# Reshaping a minibinder against the repressor AcnR

Our target is AcnR, a helix-turn-helix transcriptional repressor from Corynebacterium jeikeium. The site is a helical surface where exposed leucines lie among charged side chains.

Here is the target: MPKVSDTDLAERKVEILSGARHCFATYGYDGATVARLEETIGKSRGAIFHHYGNKDQLFLEVAHEDMRKMAELAADEGLIGAIRTLVKSNDLTDWWGMRVEITRRVNIDPCFAAKWELDQLALRETVRTRLREQRASGRIRKDVEIETIAQTLELVLEGVLGRLAQRQGTEGLSDALDFVESALRSPGH

And here is our 85-residue starting binder: SSDSKYSVILRKGDKKLVARFDDLSGLLDVLDAVEEFLDSVEDSDEEYIFSMHLGPYDIYLTSKESIRRAVRILRALKEEGGWDF

Here is the predicted structure of the unmutated complex.
């Protein structure tokens, strides 16, 4: 049997998840048949499903990876900074296409919806924790409740996703995000 | 082994709840214990530290509200039979 290194396993996982995201974004969940997953990933169903079990688990793992990335960016840069980074990504089409498929599946699969909500919970807490820290350091206005600020930022995220899902482009988005950021600052900053 | 397949750890100050298990049959009992812990601990400036490992999920939460929400979600998933891990 050929020996598989830790580096080879990591590369294999990246290939599988990247190709799966592309397949789901292109064909939708139902249209991402096993044959199409094999074609877009470039691996046999045995190689794909050895680690992920089935299509449902593969879809969930792509969704988990995408949410972990969002949470990491939000922790480092804030939610607006995370949005800027994702909009600049070369993989933008696959990323927002996957988010459209996640939204559709949430509406029809209660078990997936609950698993996705669990992922969203970690992001929501990250956003609020960072806002409290920023306010404590004097960077965030004190005359609006943290929860109101957080919900405003979350609505901005949903608006950006909706715009991208409708293929409206990103013209003017940077200026809009600058305006939102300036509205959060303490007077005199 | 000491590397149980699933775990839930919840801490507030000196108080701690640890549950480690190898299948999901005990999950509802663990969730009940989490809720009892949250109800029994006095409010203070100290953060909760909630750490959960359940299959693909490694989740860290630090507020009472978020932990109660996670418990509600997990209980619903167990009742619907939809958690494969």
């Amino acid at each position: 049997m050929p020996k598989v290194s830790d580096t080879d396993l990591a590369e294999r996982k990246v290939e599988i998840l990247s190709g799966a995201r592309h397949c789901f974004a292109t064909y939708g969940y139902d249209g991402a048949t096993v044959a199409r997953l094999e074609e877009t990933i470039g691996k046999s169903r045995g190689a794909i499903f050895h680690h992920y079990g089935n299509k449902d688990q593969l879809f969930l793992e792509v969704a988990h990876e995408d949410m972990r990335k969002m949470a990491e960016l939000a922790a480092d840069e804030g939610l607006i900074g995370a949005i800027r980074t994702l909009v600049k990504s070369n993989d933008l089409t696959d990323w927002w296409g996957m988010r459209v498929e996640i939204t559709r599946r949430v509406n029809i699969d209660p078990c997936f919806a609950a698993k996705w909500e669990l992922d969203q919970l970690a992001l929501r807490e990250t956003v609020r924790t960072r806002l409290r820290e920023q306010r404590a350091s004097g960077r965030i206005r004190k005359d609006v409740e943290i929860e109101t600020i957080a919900q405003t930022l979350e609505l901005v995220l949903e608006g950006v996703l909706g715009r991208l899902a409708q293929r409206q482009g990103t013209e003017g988005l940077s200026d809009a995000l600058d305006f939102v950021e300036s509205a959060l600052r303490s007077p005199g900053h | 082994s000491s590397d149980s397949k699933y775990s839930v750890i919840l801490r507030k100050g000196d108080k701690k709840l640890v549950a480690r298990f190898d299948d999901l049959s005990g999950l509802l009992d663990v969730l009940d214990a989490v809720e009892e812990f949250l109800d029994s601990v006095e409010d203070s400036d100290e953060e909760y530290i909630f750490s959960m490992h359940l299959g693909p999920y490694d989740i860290y939460l630090t507020s009472k509200e978020s932990i109660r929400r996670a418990v509600r979600i997990l209980r619903a998933l167990k009742e619907e039979g939809g958690w494969d891990f």

The binder's fourth strand, second helix and nearby loops cover target Leu118 and Leu121, with target Lys115, Glu117 and Glu125 around them. All structures here are computed, so every effect on binding is a prediction rather than a measurement. We build each mutant on the best design so far, the baseline, and compare the two.

## 1. L61E

We begin with L61E, on the fourth strand, where binder Leu61 rests against target Leu121 and Glu125. The predicted direction for binding is sharply downward. No reliable pose emerges, but a negative charge is probably unwelcome between a leucine and another glutamate. We keep Leu61.

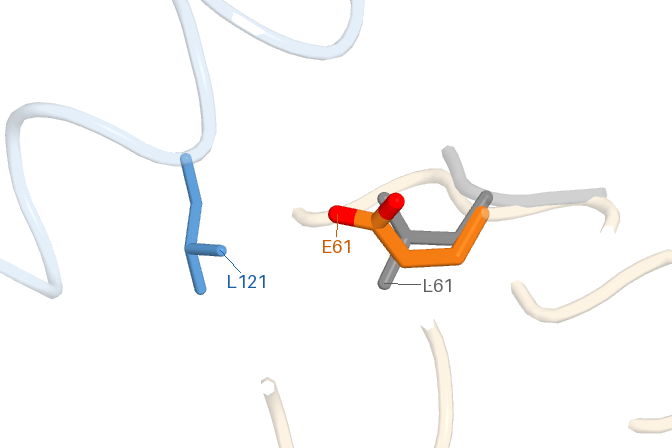
L61E beside target Leu121, with the old binder laid onto the new pose, the old side chain gray, the new orange and the target blue. Each close-up shows one of several predicted models, with close polar atoms joined by dashes; the description keeps to bonds found in a majority of the models.

## 2. L74K

L74K replaces a second-helix leucine that touches target Leu118. For this mutant, the modelled interface binds worse. Lysine still reaches Leu118, while binder Tyr57 loses contact with it. Charge likely suits this greasy patch poorly, and the baseline stands.

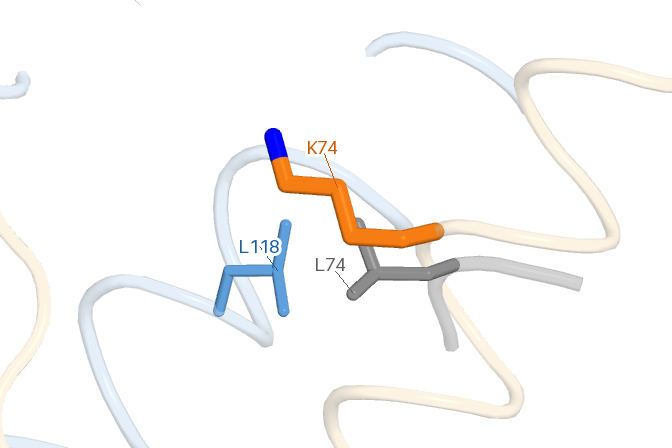
L74K with target Leu118.

## 3. I59F

Binder Ile59, on the fourth strand, also meets target Leu118. If you make I59F, predicted binding stays put. The ring keeps that contact while others come and go, suggesting that either hydrophobic side chain serves. We retain isoleucine.

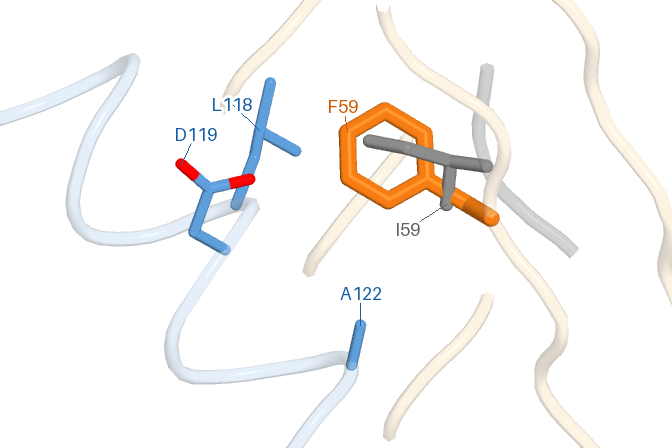
I59F with target Leu118, Asp119 and Ala122.

## 4. I59Y and A70Y

Now I59Y changes that same neighbor of target Leu118, and A70Y enlarges a second-helix alanine that grazes target Leu118 and Leu121. With both in place, predicted binding is weaker than for the baseline.

Both tyrosines touch Leu118 and Tyr70 reaches Leu121, but binder Arg69 loses its salt bridge to target Glu117. Crowding is plausible, though we cannot blame either ring alone. Neither is kept.

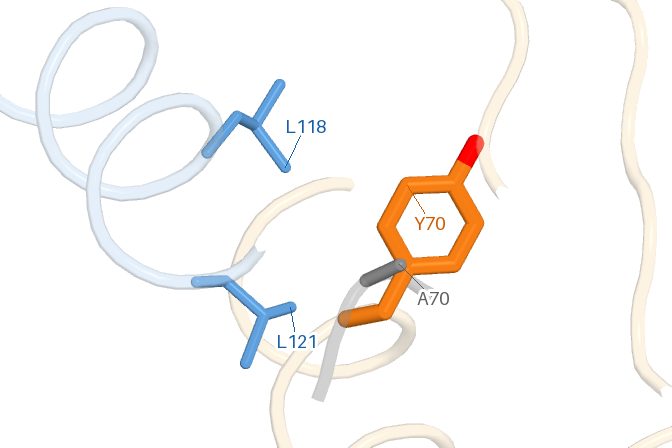
A70Y with target Leu118 and Leu121.

## 5. E65R and E80L

E65R and E80L replace two second-helix glutamates, neither in steady contact with the target. Computed binding moves strongly upward, and this becomes our baseline.

Binder Leu80 now lies against target Pro110 and Cys111, and binder Asp84 gains a salt bridge to target Lys115. Arg65 finds no lasting partner. A longer hydrophobic face is a likely explanation, but reduced negative charge could also help, and the substitutions are not tested separately.

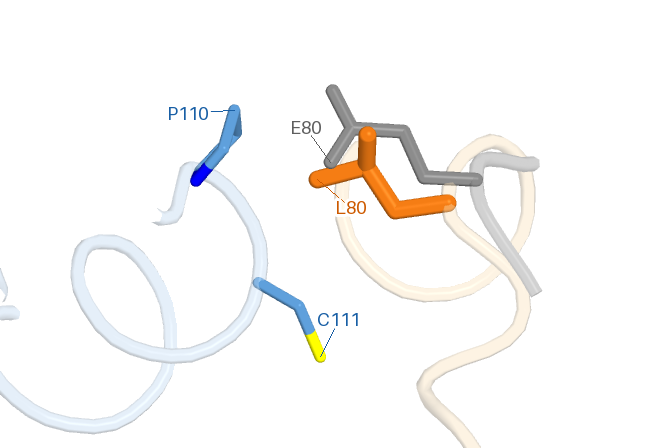
E80L with target Pro110 and Cys111.

## 6. P56I

P56I changes a loop proline that leans on target His64. This mutant is predicted to bind slightly better, so we carry it forward. Ile56 touches target Glu61 as well as His64, and gains a backbone hydrogen bond to the histidine. Removing proline's ring may let the loop settle more comfortably.

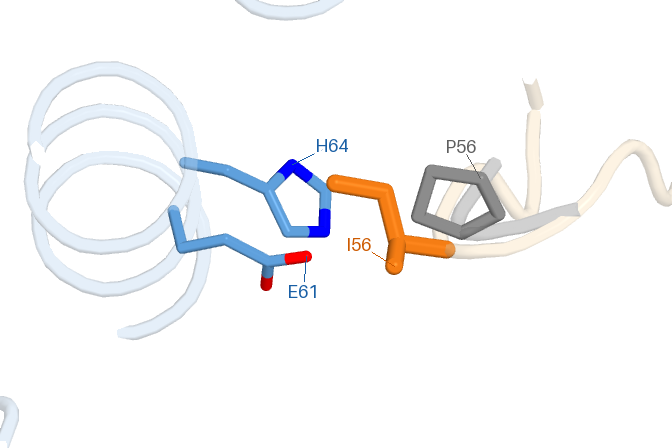
P56I with target Glu61 and His64.

## 7. A76V

Binder Ala76 sits on the second helix without a regular target partner. Make A76V, and expected binding hardly moves. Valine finds no partner either, so its extra carbons apparently add little. Alanine stays.

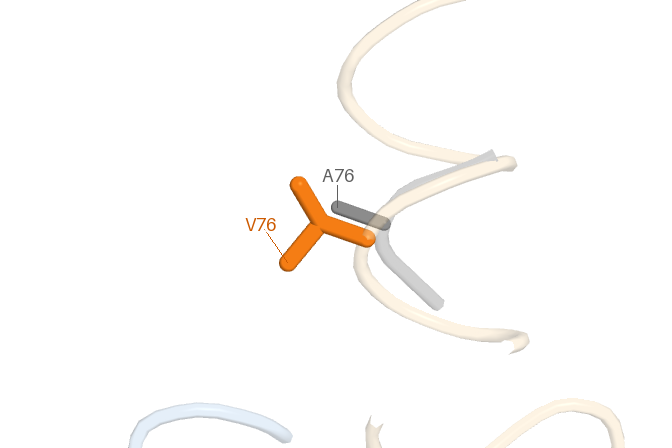
A76V, with no target residue close enough to draw.

## 8. G26V, E35D and I49T

Next come G26V and E35D in the first helix and I49T in the third strand, all at positions without lasting target contacts. With these in place, predicted binding is slightly stronger than for the baseline, and we keep all three. The new residues also stay off the target, so contacts do not explain the gain.

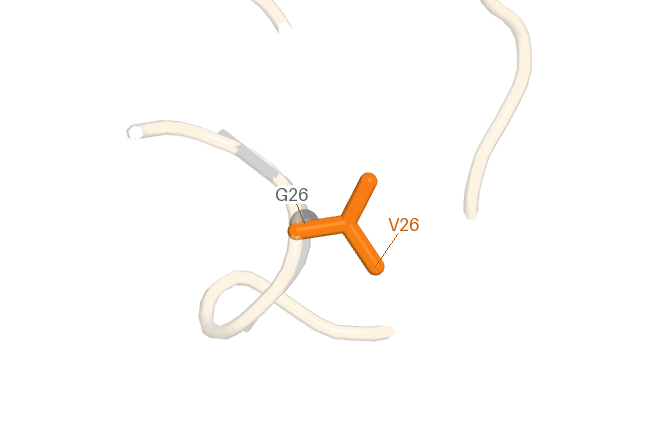
G26V, with no target residue near enough to show.

## 9. V41I, S51R and D84N

V41I, in a loop, and S51R, in the third strand, alter residues outside the interface. D84N replaces the loop aspartate paired with target Lys115. The predicted change in binding is essentially none.

Asn84 hydrogen-bonds to that lysine, as does the backbone of binder Gly82, perhaps making up for the salt bridge. The baseline stands.

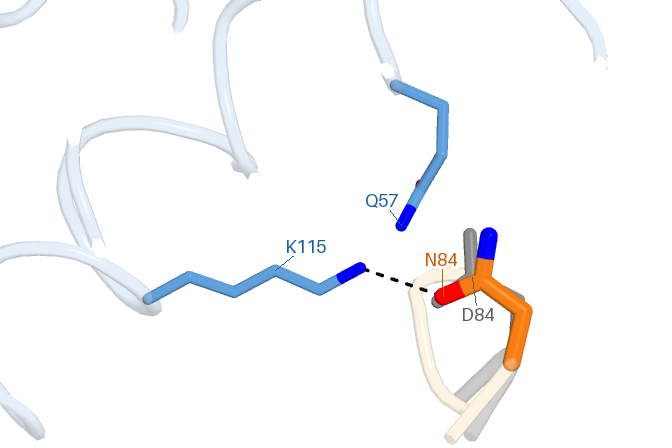
D84N with target Gln57 and Lys115.

## 10. S66M, A70I and I73F

S66M, A70I and I73F all fall on the second helix. There, Ser66 hydrogen-bonds to target Glu125, Ala70 brushes target Leu121, and Ile73 nestles against target Ala114, Glu117 and Leu118. For this mutant, the modelled interface binds far worse.

Met66 gives up the hydrogen bond, and Phe73 leaves Ala114 and Leu118. All three new side chains touch Leu121, while binder Leu61 loses it. Together they may overfill a close-fitting surface. We discard them.

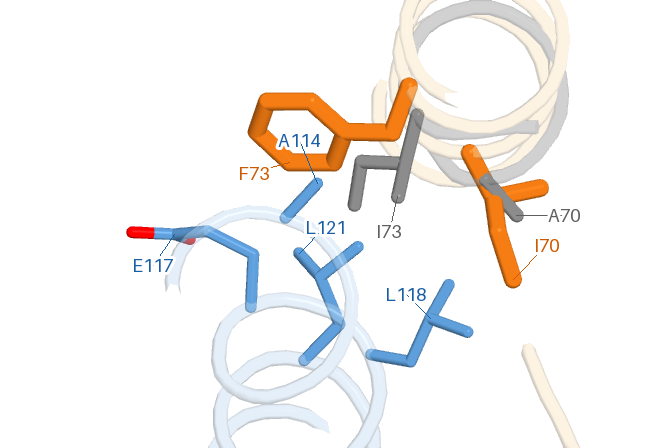
I73F and A70I with target Ala114, Glu117, Leu118 and Leu121.

## 11. S51K, Y60E and S63T

Binder Ser51 has no steady target partner, while Tyr60 on the fourth strand and Ser63 in the following loop only skim target Glu125. If you make S51K, Y60E and S63T, predicted binding holds level. The replacements are just as peripheral, which probably explains it. None goes forward.

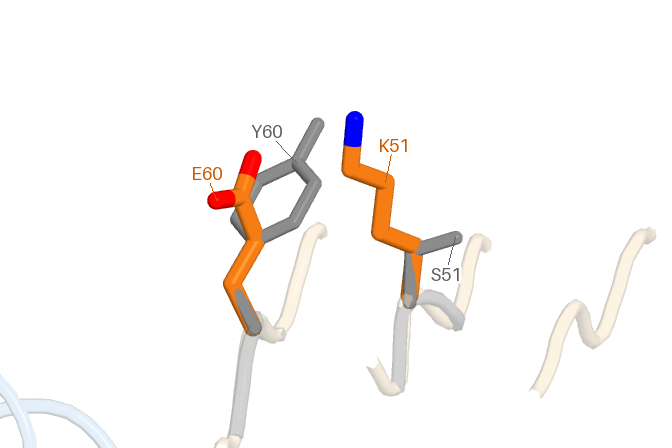
Y60E and S51K, with no target residue within drawing range.

## 12. L61N, L77F and L80I

L61N, L77F and L80I change three binder leucines. Leu61 meets target Leu121 and Glu125; on the second helix, Leu77 covers target Cys111, Ala114 and Lys115, and Leu80 touches target Pro110. With these substitutions, predicted binding is far weaker than for the baseline.

We get no trustworthy pose. A polar residue at 61 echoes L61E, but the altered helix side chains could also be responsible. All three leucines stay.

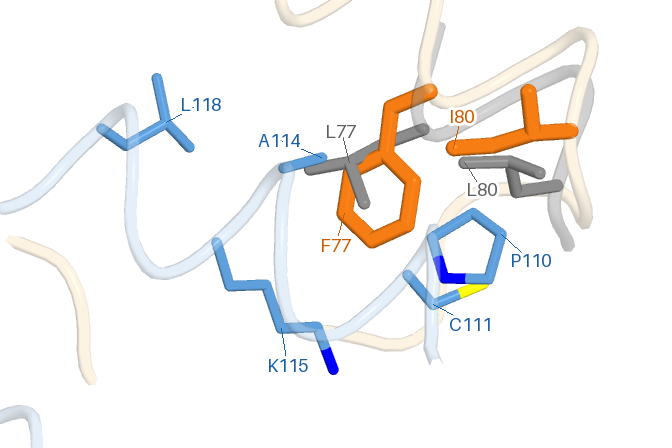
L77F and L80I with target Pro110, Cys111, Ala114, Lys115 and Leu118.

## 13. I73K

I73K puts lysine where binder Ile73 meets target Ala114, Glu117 and Leu118. Computed binding heads steeply downward.

Lysine touches Ala114 and Glu117 but forms no salt bridge and loses Leu118. Binder Arg69 also loses its bridge to Glu117, and binder Ser66 its hydrogen bond to target Glu125. We keep isoleucine, whose hydrophobic fit seems to support those polar contacts.

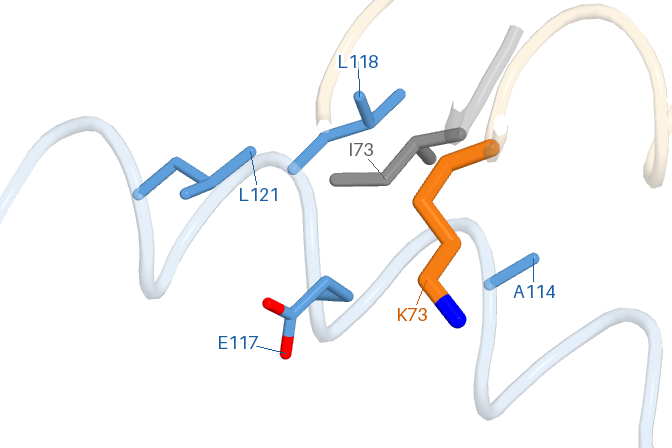
I73K with target Ala114, Glu117, Leu118 and Leu121.

## 14. R69K and L74Y

On the second helix, R69K replaces the arginine that pairs with target Glu117 and lies across target Leu121. L74Y replaces a leucine now just grazing target Leu118. This mutant is predicted to bind worse.

Lys69 keeps both contacts but sits near the positive target Arg124, and Tyr74 presses on Leu118. Repulsion, bulk or both may be the cost. We take neither substitution.

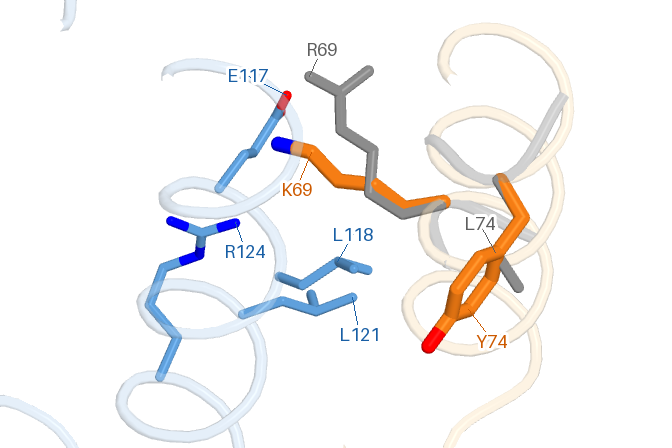
R69K and L74Y with target Glu117, Leu118, Leu121 and Arg124.

## 15. S66Y and G82E

Binder Ser66 hydrogen-bonds to target Glu125, and loop residue Gly82 lightly touches target Cys111 and Lys115. If you make S66Y and G82E, expected binding goes down.

Tyr66 spreads over target Leu121, Arg124, Glu125 and Arg128, hydrogen-bonding to Arg128 instead. Glu82 touches Cys111 and takes over the Lys115 salt bridge from binder Asp84. Losing serine's compact link may matter, though this pair cannot establish that. The baseline stands.

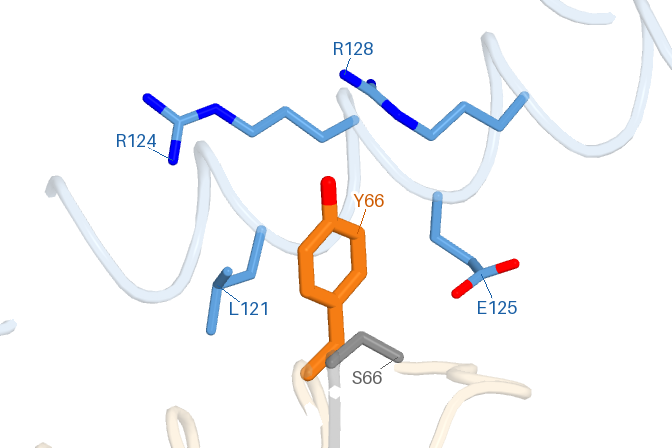
S66Y with target Leu121, Arg124, Glu125 and Arg128.

## 16. D84Y

D84Y removes the binder's charged partner for target Lys115. With it in place, predicted binding is about the same as for the baseline. Tyr84 touches target Cys111 and makes a backbone hydrogen bond to Lys115, so the salt bridge again looks replaceable. We stay with aspartate.

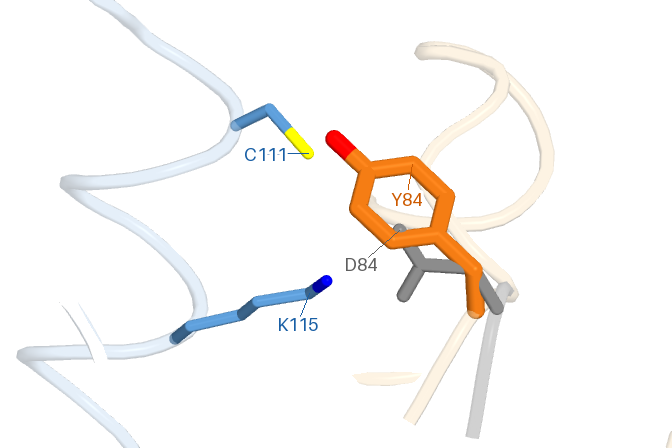
D84Y with target Cys111 and Lys115.

## 17. I56Y

I56Y revisits the loop isoleucine that touches target Glu61 and His64, with a backbone hydrogen bond to the latter. The predicted direction for binding is downward.

Tyr56 trades that bond for others to target Glu61 and Arg68, while binder Leu77 loses target Cys111. The larger ring may shift how the binder sits. Ile56 remains.

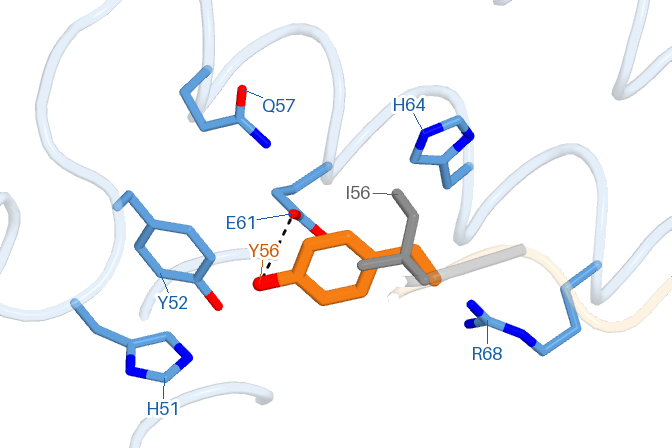
I56Y with target residues including Glu61, His64 and Arg68.

## 18. K16E

K16E reverses a charge on the second strand, where the lysine has no steady target contact. For this mutant, the modelled interface binds much as before. Glutamate likewise stays unengaged, so this charge probably matters little. We keep lysine.

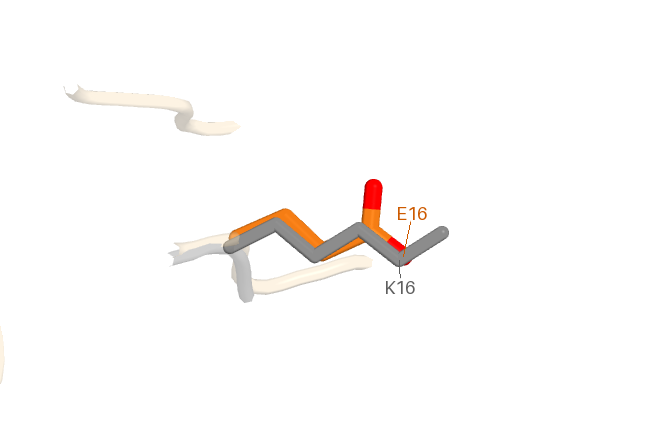
K16E, with no target residue close enough to appear.

## 19. Y60R

Binder Tyr60 makes only glancing contact with target Glu125. If you make Y60R, predicted binding stays put. Arginine could in principle pair with that glutamate, but it too only brushes it, apparently from an unsuitable position. The baseline is unchanged.

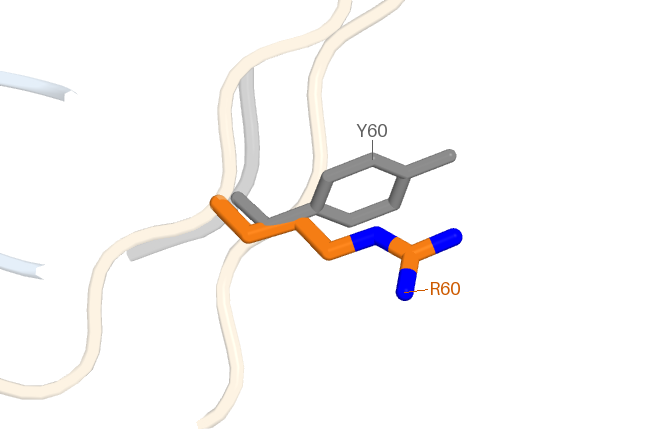
Y60R, with no target residue near enough to draw.

## What AcnR wants from a binder

Our best design carries G26V, E35D, I49T, P56I, E65R and E80L. It has a confidently modelled interface and is predicted to bind far better than the start.

Here is its sequence: SSDSKYSVILRKGDKKLVARFDDLSVLLDVLDAVDEFLDSVEDSDEEYTFSMHLGIYDIYLTSKRSIRRAVRILRALKELGGWDF

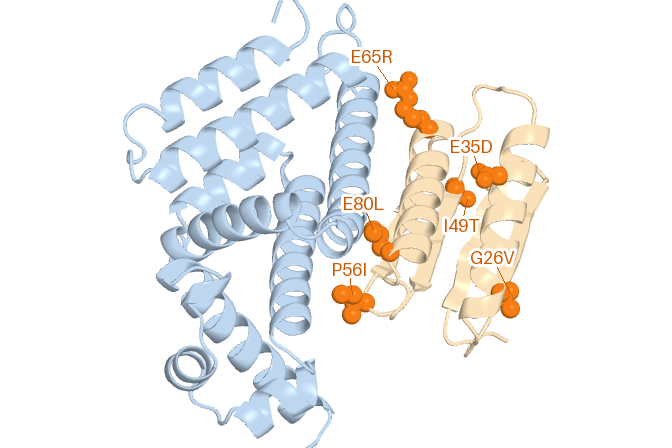
The final complex, with the target pale blue, the binder pale orange and side chains that differ from the start as orange spheres.

The predictions favor an aliphatic strip: binder Leu61 against target Leu121, binder Ile73 against target Ala114 and Leu118, and binder Leu77 against target Cys111, Ala114 and Lys115. Binder Leu80 extends it to target Pro110, although it shares credit for the large gain with Arg65. In the loop by target His64, isoleucine at 56 is slightly preferred to proline and plainly preferred to tyrosine.

Around that strip, the favored design keeps small hydroxyl residues, binder Thr62 and Ser66, bonded to target Glu125, and binder Arg69 paired with target Glu117. Binder positions 60 and 84 tolerate quite different side chains.

What the predictions discourage is charge in place of binder Leu61, Ile73 or Leu74 and, less certainly because those substitutions come in groups, added bulk at 66, 70 and 73. On this surface, they favor side chains that fit without displacing their neighbors' contacts.